User: The target is dynein light chain from Endopterygota: MSVRNDGGLTKAITNRKMADDEKEKEGGDKRIVHVYPLVKHSDMIDEMRTEAVDLSITACEKFSSDYEQAAKVIKETLDKKFGTYWHVIVGEGFGFQVSYETNNLLYLFFAGNLAIVAWKCS
The starting minibinder is: EIKRITFDDTFPPPPPGRPPRVTAYLSLPAGYDPDDPDAADPDEMVEVFVQYDADGELVGASSSDSDNLDRYVRAAAAIISPQ

In silico complex, binder last:
Amino acid sequence: MSVRNDGGLTKAITNRKMADDEKEKEGGDKRIVHVYPLVKHSDMIDEMRTEAVDLSITACEKFSSDYEQAAKVIKETLDKKFGTYWHVIVGEGFGFQVSYETNNLLYLFFAGNLAIVAWKCS
Amino acid sequence: EIKRITFDDTFPPPPPGRPPRVTAYLSLPAGYDPDDPDAADPDEMVEVFVQYDADGELVGASSSDSDNLDRYVRAAAAIISPQ
């Protein structure tokens, strides 16, 4: 768990908070958890970020075993809503290096280990 | 304004027995060549799909412009660092 280009130590603690939230949910048969998205980094304005997170999670839930379709739907939806030239990575265990237009980057974690990166750059 | 950011972080290791996979959909200028920036048509974009396995090996690639797929694969490799 490391992050290089921001105040990443405070953001990195969030993985433990997701696990703690999971533990606090309730008793009984709770291996099924509501996975909360964690926005690791974004410079989108609030309304855009909320929409982008929601559409990304919706796609990943609909295509939970098909990262190809999830990434495609996210990219196509972003192109329609926020202008063309969006790029999307969905996966686990990767780093990335991107150039992007200011205010058009989203890096979020979902479902414990799934990373989603979206950015706009022509 | 264009900004640049790098993250080499991985959020928790993949489950045992299932190597991580990375899938990307990119929008690149048609004919874009990372070794020749003048090759692209700036007015036309193509969709590019790439997929990597846990060893960083390319295991899937496609584009609406398959004649230039090798260029698009190289462009993706400059962006994504499978861990």

Expert: All structures and outcomes here are computed rather than measured, with each change judged by how a predicted interface scores.

User: What does D8L/T23I/S81Y do to the binder?

Expert: It scores far below the starting design, which remains the current lead. Binder D8 grazes target G95, T23 rests on target Y67 and E68, and S81 lies against G95 with a backbone hydrogen bond. The variant has no reliable pose. A tyrosine might crowd that backbone pairing, but the three effects cannot be separated.

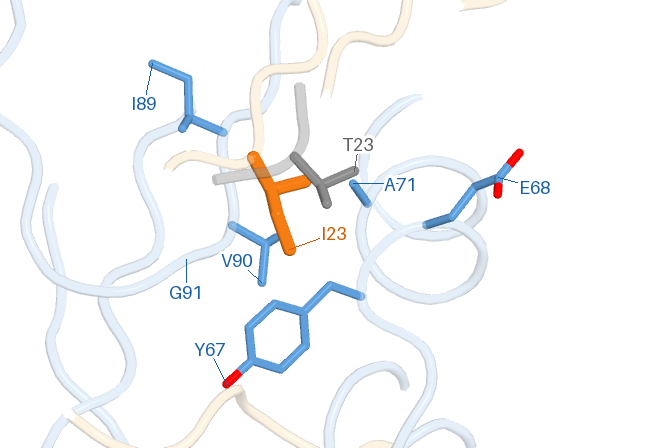
T23I is overlaid on the earlier pose near target Y67, E68 and V90, with the old side chain gray, the new orange and target residues blue. Each close-up shows one of several predicted models, with close polar atoms joined by dashes; a bond that most other predictions lack is treated as absent in the text.

User: What about F11W?

Expert: It scores about level with the current lead and is not kept. In a binder loop, F11 touches target F109 and N113. The larger tryptophan keeps F109 and trades N113 for L38 and K40, apparently with no net benefit.

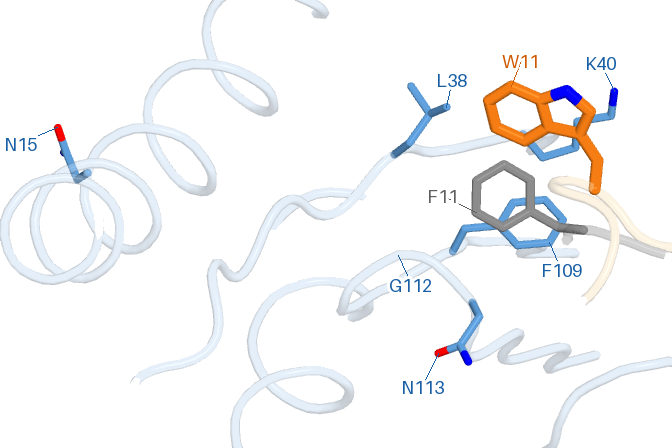
F11W is shown with target L38, K40, F109 and N113.

User: And R21L/E47K/A78V?

Expert: This set is computed to be unfavorable and is dropped. Binder R21 makes a backbone hydrogen bond with target E92, E47 lies against target K75 near the acidic E76 and D79, and A78 skims target Q97. With no dependable pose for the variant, the cause stays open.

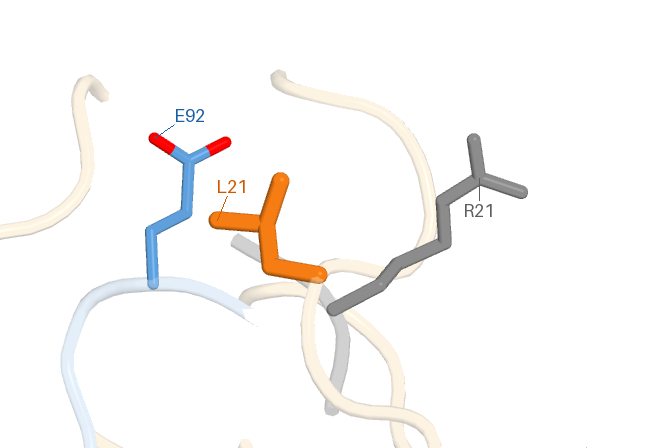
R21L is shown beside target E92.

User: How does Y25V fare?

Expert: It scores above the starting design and becomes the current lead. On the binder's second strand, Y25 spreads across target helix residues E68, A71, K72 and K75. Valine keeps A71, K75 and the backbone bond to target V88, and now packs against V88 too. A compact, strand-friendly side chain probably fits better between the target's helix and strand.

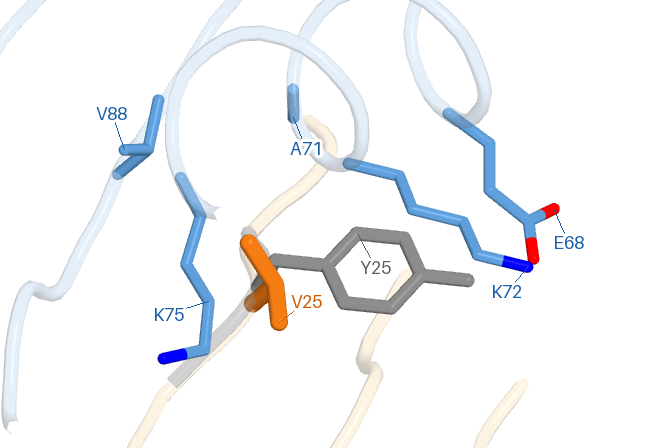
Y25V is shown among target E68, A71, K72, K75 and V88.

User: What happens with F7L/A24D?

Expert: The pair scores far below the current lead and is discarded. Binder F7 sits among target K40, H41, F96 and Y107, while A24 rests on target I89. No trustworthy pose emerges. A charge against nonpolar I89 is plausibly costly, though losing the aromatic ring may also matter.

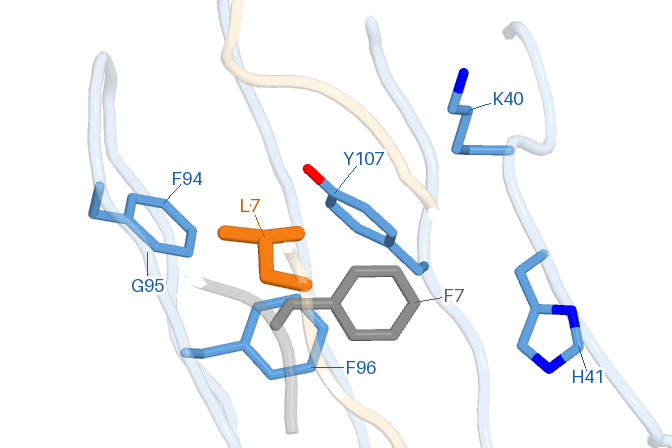
F7L is shown with target K40, H41, F96 and Y107.

User: And I5A/F7I/F49T?

Expert: This is computed to be favorable and gives a new current lead. The binder's first strand slides by two residues: position 5 pairs its backbone with target Y100 instead of V98, and position 7 with V98 instead of F96. I7 takes over I5's contacts with target H41, Y100 and L105, and binder D8 gains a backbone bond to target S2. T49 touches target E68 and K72, as F49 does. The new alignment may explain the gain, but no single change can claim it.

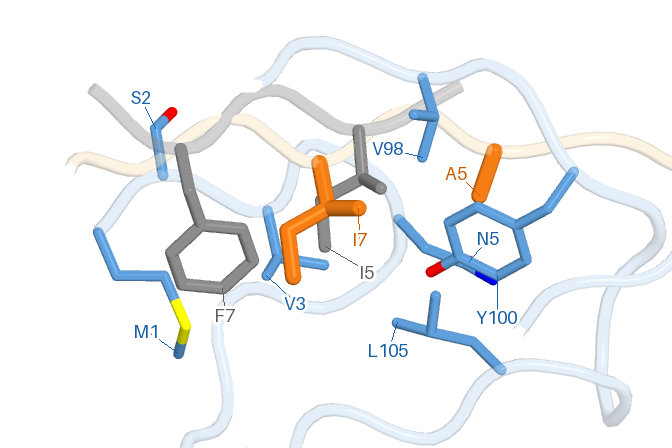
F7I and I5A are shown near target V3, N5, V98, Y100 and L105, with the old binder overlaid on the new pose.

User: What does F11T/P20R do?

Expert: It scores above the current lead and replaces it. Binder F11 now lies on target E92, F109 and N113 through A115. Threonine keeps the backbone bond to target F94, adds hydrogen bonds to the G93 and F94 backbone, and packs against F94, Y107, F109 and A115. R20 adds target G93 to proline's E92 contact, and binder D9 gains a salt bridge with target K40. A small hydroxyl-bearing residue seems suited to this spot, although R20 may contribute.

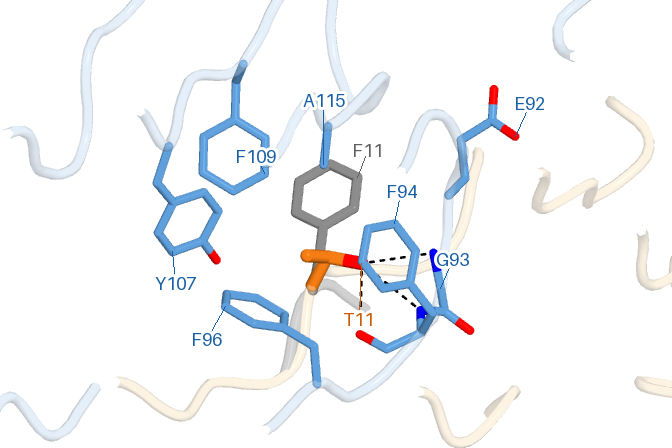
F11T is shown with target G93, F94, Y107, F109 and A115.

User: How about R20T/R21I/T23H?

Expert: The result is computed to be strongly unfavorable, so the current lead stands. Binder T20 loses target G93, and I21 loses arginine's contact with target Y67 and its hydrogen bonds to E92. H23 retains threonine's contacts. Loosening the loop beside target E92 is a likely cause, though no change is isolated.

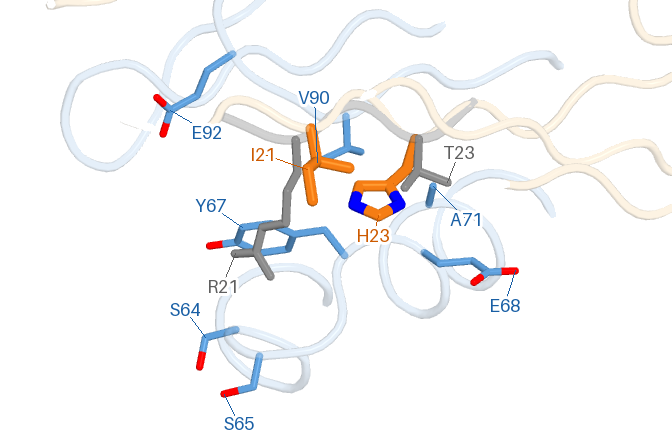
T23H and R21I are shown near target Y67, E68, V90 and E92.

User: What about I80R?

Expert: It scores far below the current lead and is not kept. Binder I80 packs against target I89. Arginine gives that up for a backbone bond to target G95, and binder L26 loses target W119. This nonpolar patch appears to accommodate a long, charged side chain poorly.

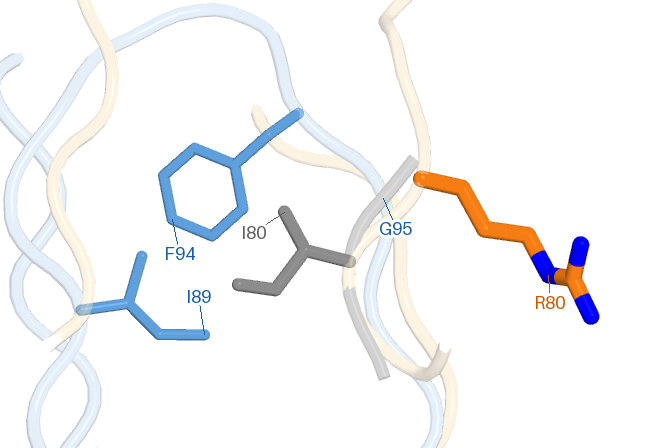
I80R is shown with target I89, F94 and G95.

User: And A5L?

Expert: Leucine is computed to be unfavorable, so alanine stays. Binder A5 touches target N5 and pairs with Y100. L5 instead pairs with target V98 and packs against H41, F96 and L105, restoring the starting strand alignment. A larger nonpolar residue here, like the original isoleucine, seems to compete for the pocket that binder I7 otherwise fills.

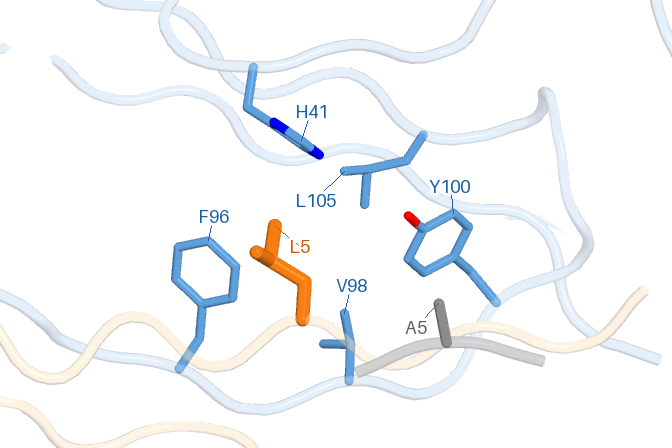
A5L is shown near target H41, F96, V98 and L105, with the old binder overlaid on the new pose.

User: What comes of P14N/V25Y/I79F?

Expert: It scores far below the current lead and is set aside. Binder N14 loses proline's contact with target E92, Y25 touches the same helix residues as valine, and F79 keeps target W119 while adding V98. Binder T11 also loses hydrogen bonds to target G93 and F94. Tyrosine's return undoes an earlier gain, but may explain only part of this drop.

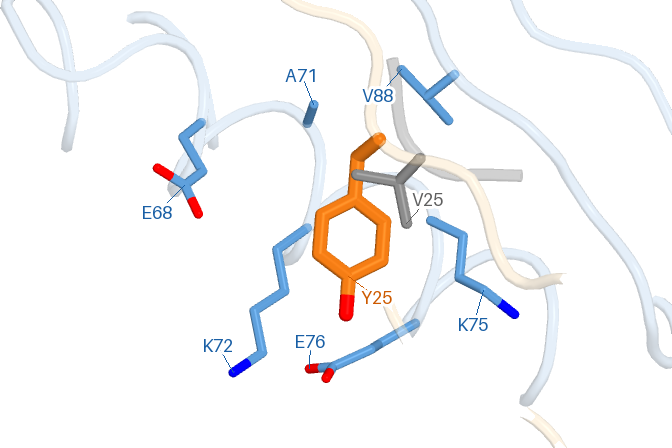
V25Y is shown with target A71, K72, K75 and V88.

User: What does R21E do?

Expert: This charge reversal is computed to be strongly unfavorable and is dropped. Binder R21 lies on target Y67 and holds E92 through backbone hydrogen bonds. The variant yields no convincing pose. Repulsion from E92 and loss of the Y67 contact are reasonable suspects.

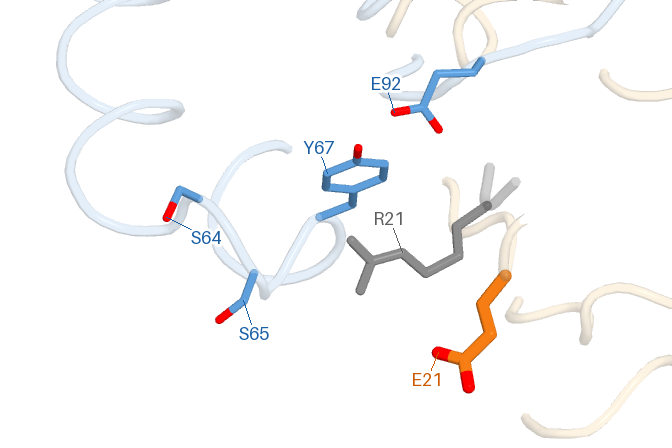
R21E is overlaid on the earlier pose near target Y67 and E92.

User: And A78I/I80R?

Expert: The pair scores below the current lead and is not adopted. Binder A78 hardly reaches the target, but I78 takes over I79's backbone bond to target Q97 and its W119 contact. I79 moves onto target I89, while R80 leaves it for G95 and F96. This shuffle may explain why the loss is milder than with I80R alone.

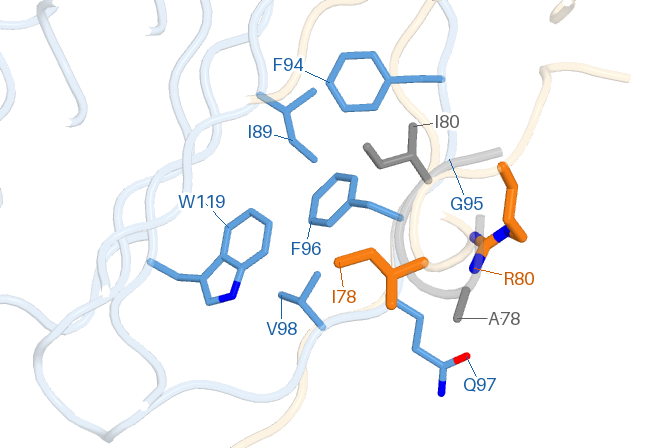
I80R and A78I are shown with target I89, G95, Q97 and W119.

User: How does T23A/S27E/E47T fare?

Expert: It scores above the current lead and takes its place. Binder E27 turns serine's hydrogen bond with target K75 into a salt bridge and keeps the Y85 contact, despite the nearby acidic D79. T47 largely withdraws from K75, and A23 preserves threonine's contacts with target Y67, E68 and V90. Moving the acid from position 47 to 27 may serve K75 better, though the changes are only tested together.

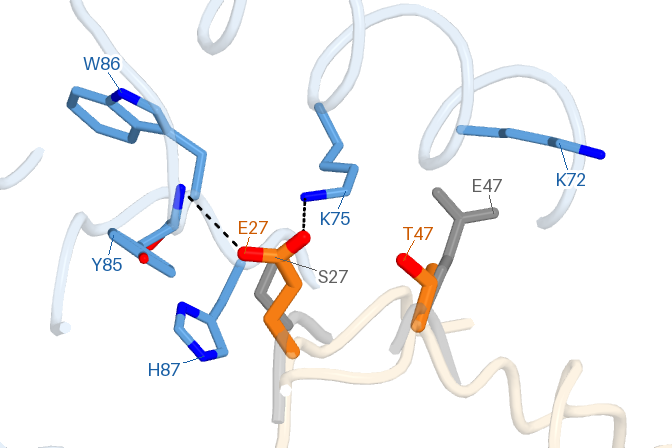
S27E and E47T are shown near target K75, Y85 and H87.

User: What about Q51E?

Expert: It is computed to be roughly neutral, and glutamine stays. Binder Q51 hydrogen-bonds to target E68, whereas glutamate merely places a like charge nearby. The contacts do not explain why this costs so little.

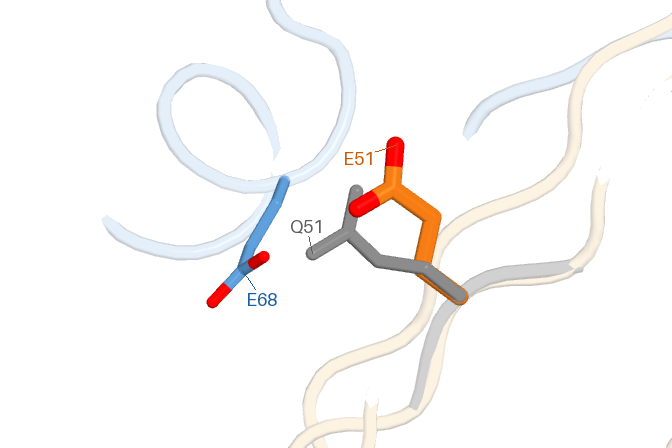
Q51E is shown beside target E68.

User: And D8A?

Expert: It scores about the same, leaving the current lead unchanged. Binder A8 keeps target Q97 but loses the backbone bond to S2, and binder T6 and I7 lose contacts with target M1, V3 and R4. The target's N-terminal tail therefore seems to contribute little.

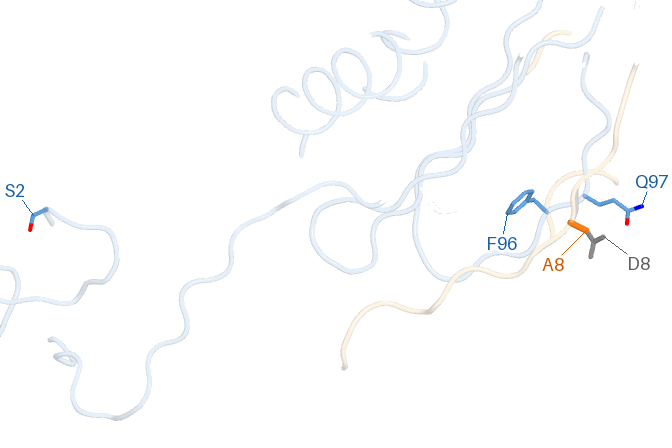
D8A is shown with target S2, F96 and Q97.

User: What happens with V25K/T47I/Q51N?

Expert: The set scores far below the current lead and is discarded. Binder V25 nestles against target A71, K72 and K75, T47 brushes K75, and Q51 bonds to target E68. The variant's pose is too uncertain to read. A lysine between two target lysines could be repelled, but that change is not isolated.

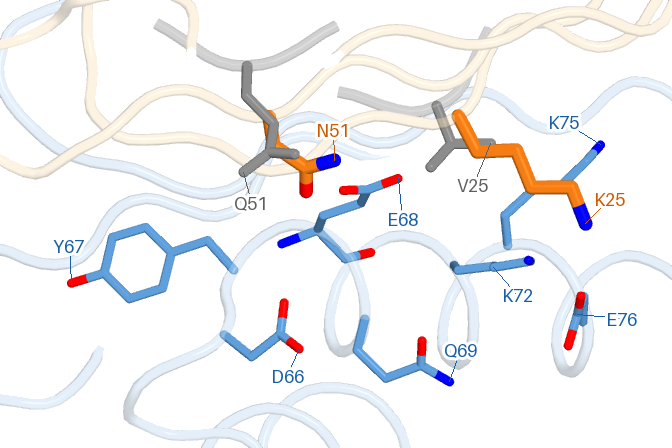
V25K and Q51N are overlaid on the earlier pose near target E68, K72 and K75.

User: And T6V/T11Y/V22L?

Expert: This is computed to be strongly unfavorable and is not kept. Binder Y11 retains only target F109 from threonine's network. V6 touches target Q97 instead of R4 and S99, while L22 stays on target F94. Binder E1 replaces K3 at target T102, suggesting that the first strand slips back. Either that slip or the lost bonds at position 11 could account for the drop.

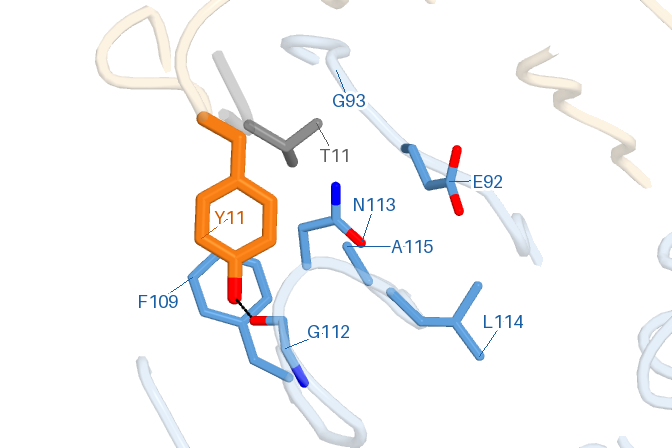
T11Y is shown near target G93, F109, N113 and A115.

User: Which design is best overall?

Expert: The one reached with T23A/S27E/E47T, which also carries Y25V, I5A/F7I/F49T and F11T/P20R. It scores far above the start and has a confidently predicted interface.
Its sequence is: EIKRATIDDTTPPPPPGRPRRVAAVLELPAGYDPDDPDAADPDEMVTVTVQYDADGELVGASSSDSDNLDRYVRAAAAIISPQ

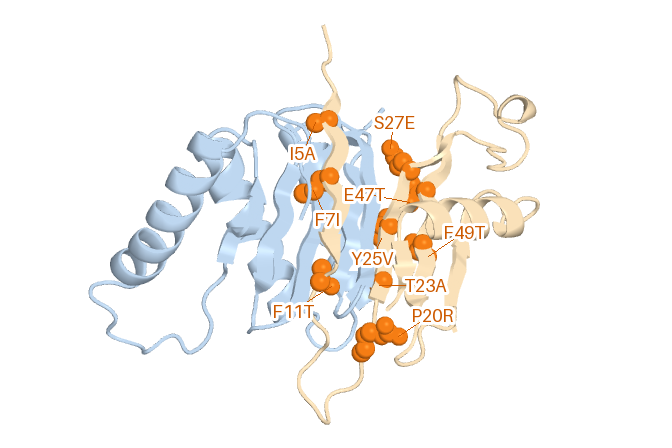
The final complex shows the target in pale blue and the binder in pale orange, with side chains that differ from the start as orange spheres.

User: What does this target want from a binder?

Expert: The predictions favor backbone pairing along the target's strands, supported by mostly compact side chains. On the binder's first strand, they favor alanine at 5 and isoleucine at 7, filling the pocket at target H41, F96 and L105. D9 meets target K40, and threonine at 11 bonds to the G93 and F94 backbone.

Along the second contact stretch, they favor arginine at binder 21 beside target Y67 and E92, small residues at 23 through 25, and glutamate at 27 facing target K75. Nonpolar binder I79 and I80 cover target W119 and I89. Binder positions 8 and 51 look more forgiving.

The clearest things to avoid are leucine at binder 5, glutamate at 21, tyrosine at 25 and arginine at 80. Aspartate at 24, lysine at 25 and tyrosine at 11 or 81 are also suspect, though that evidence comes only from combined changes.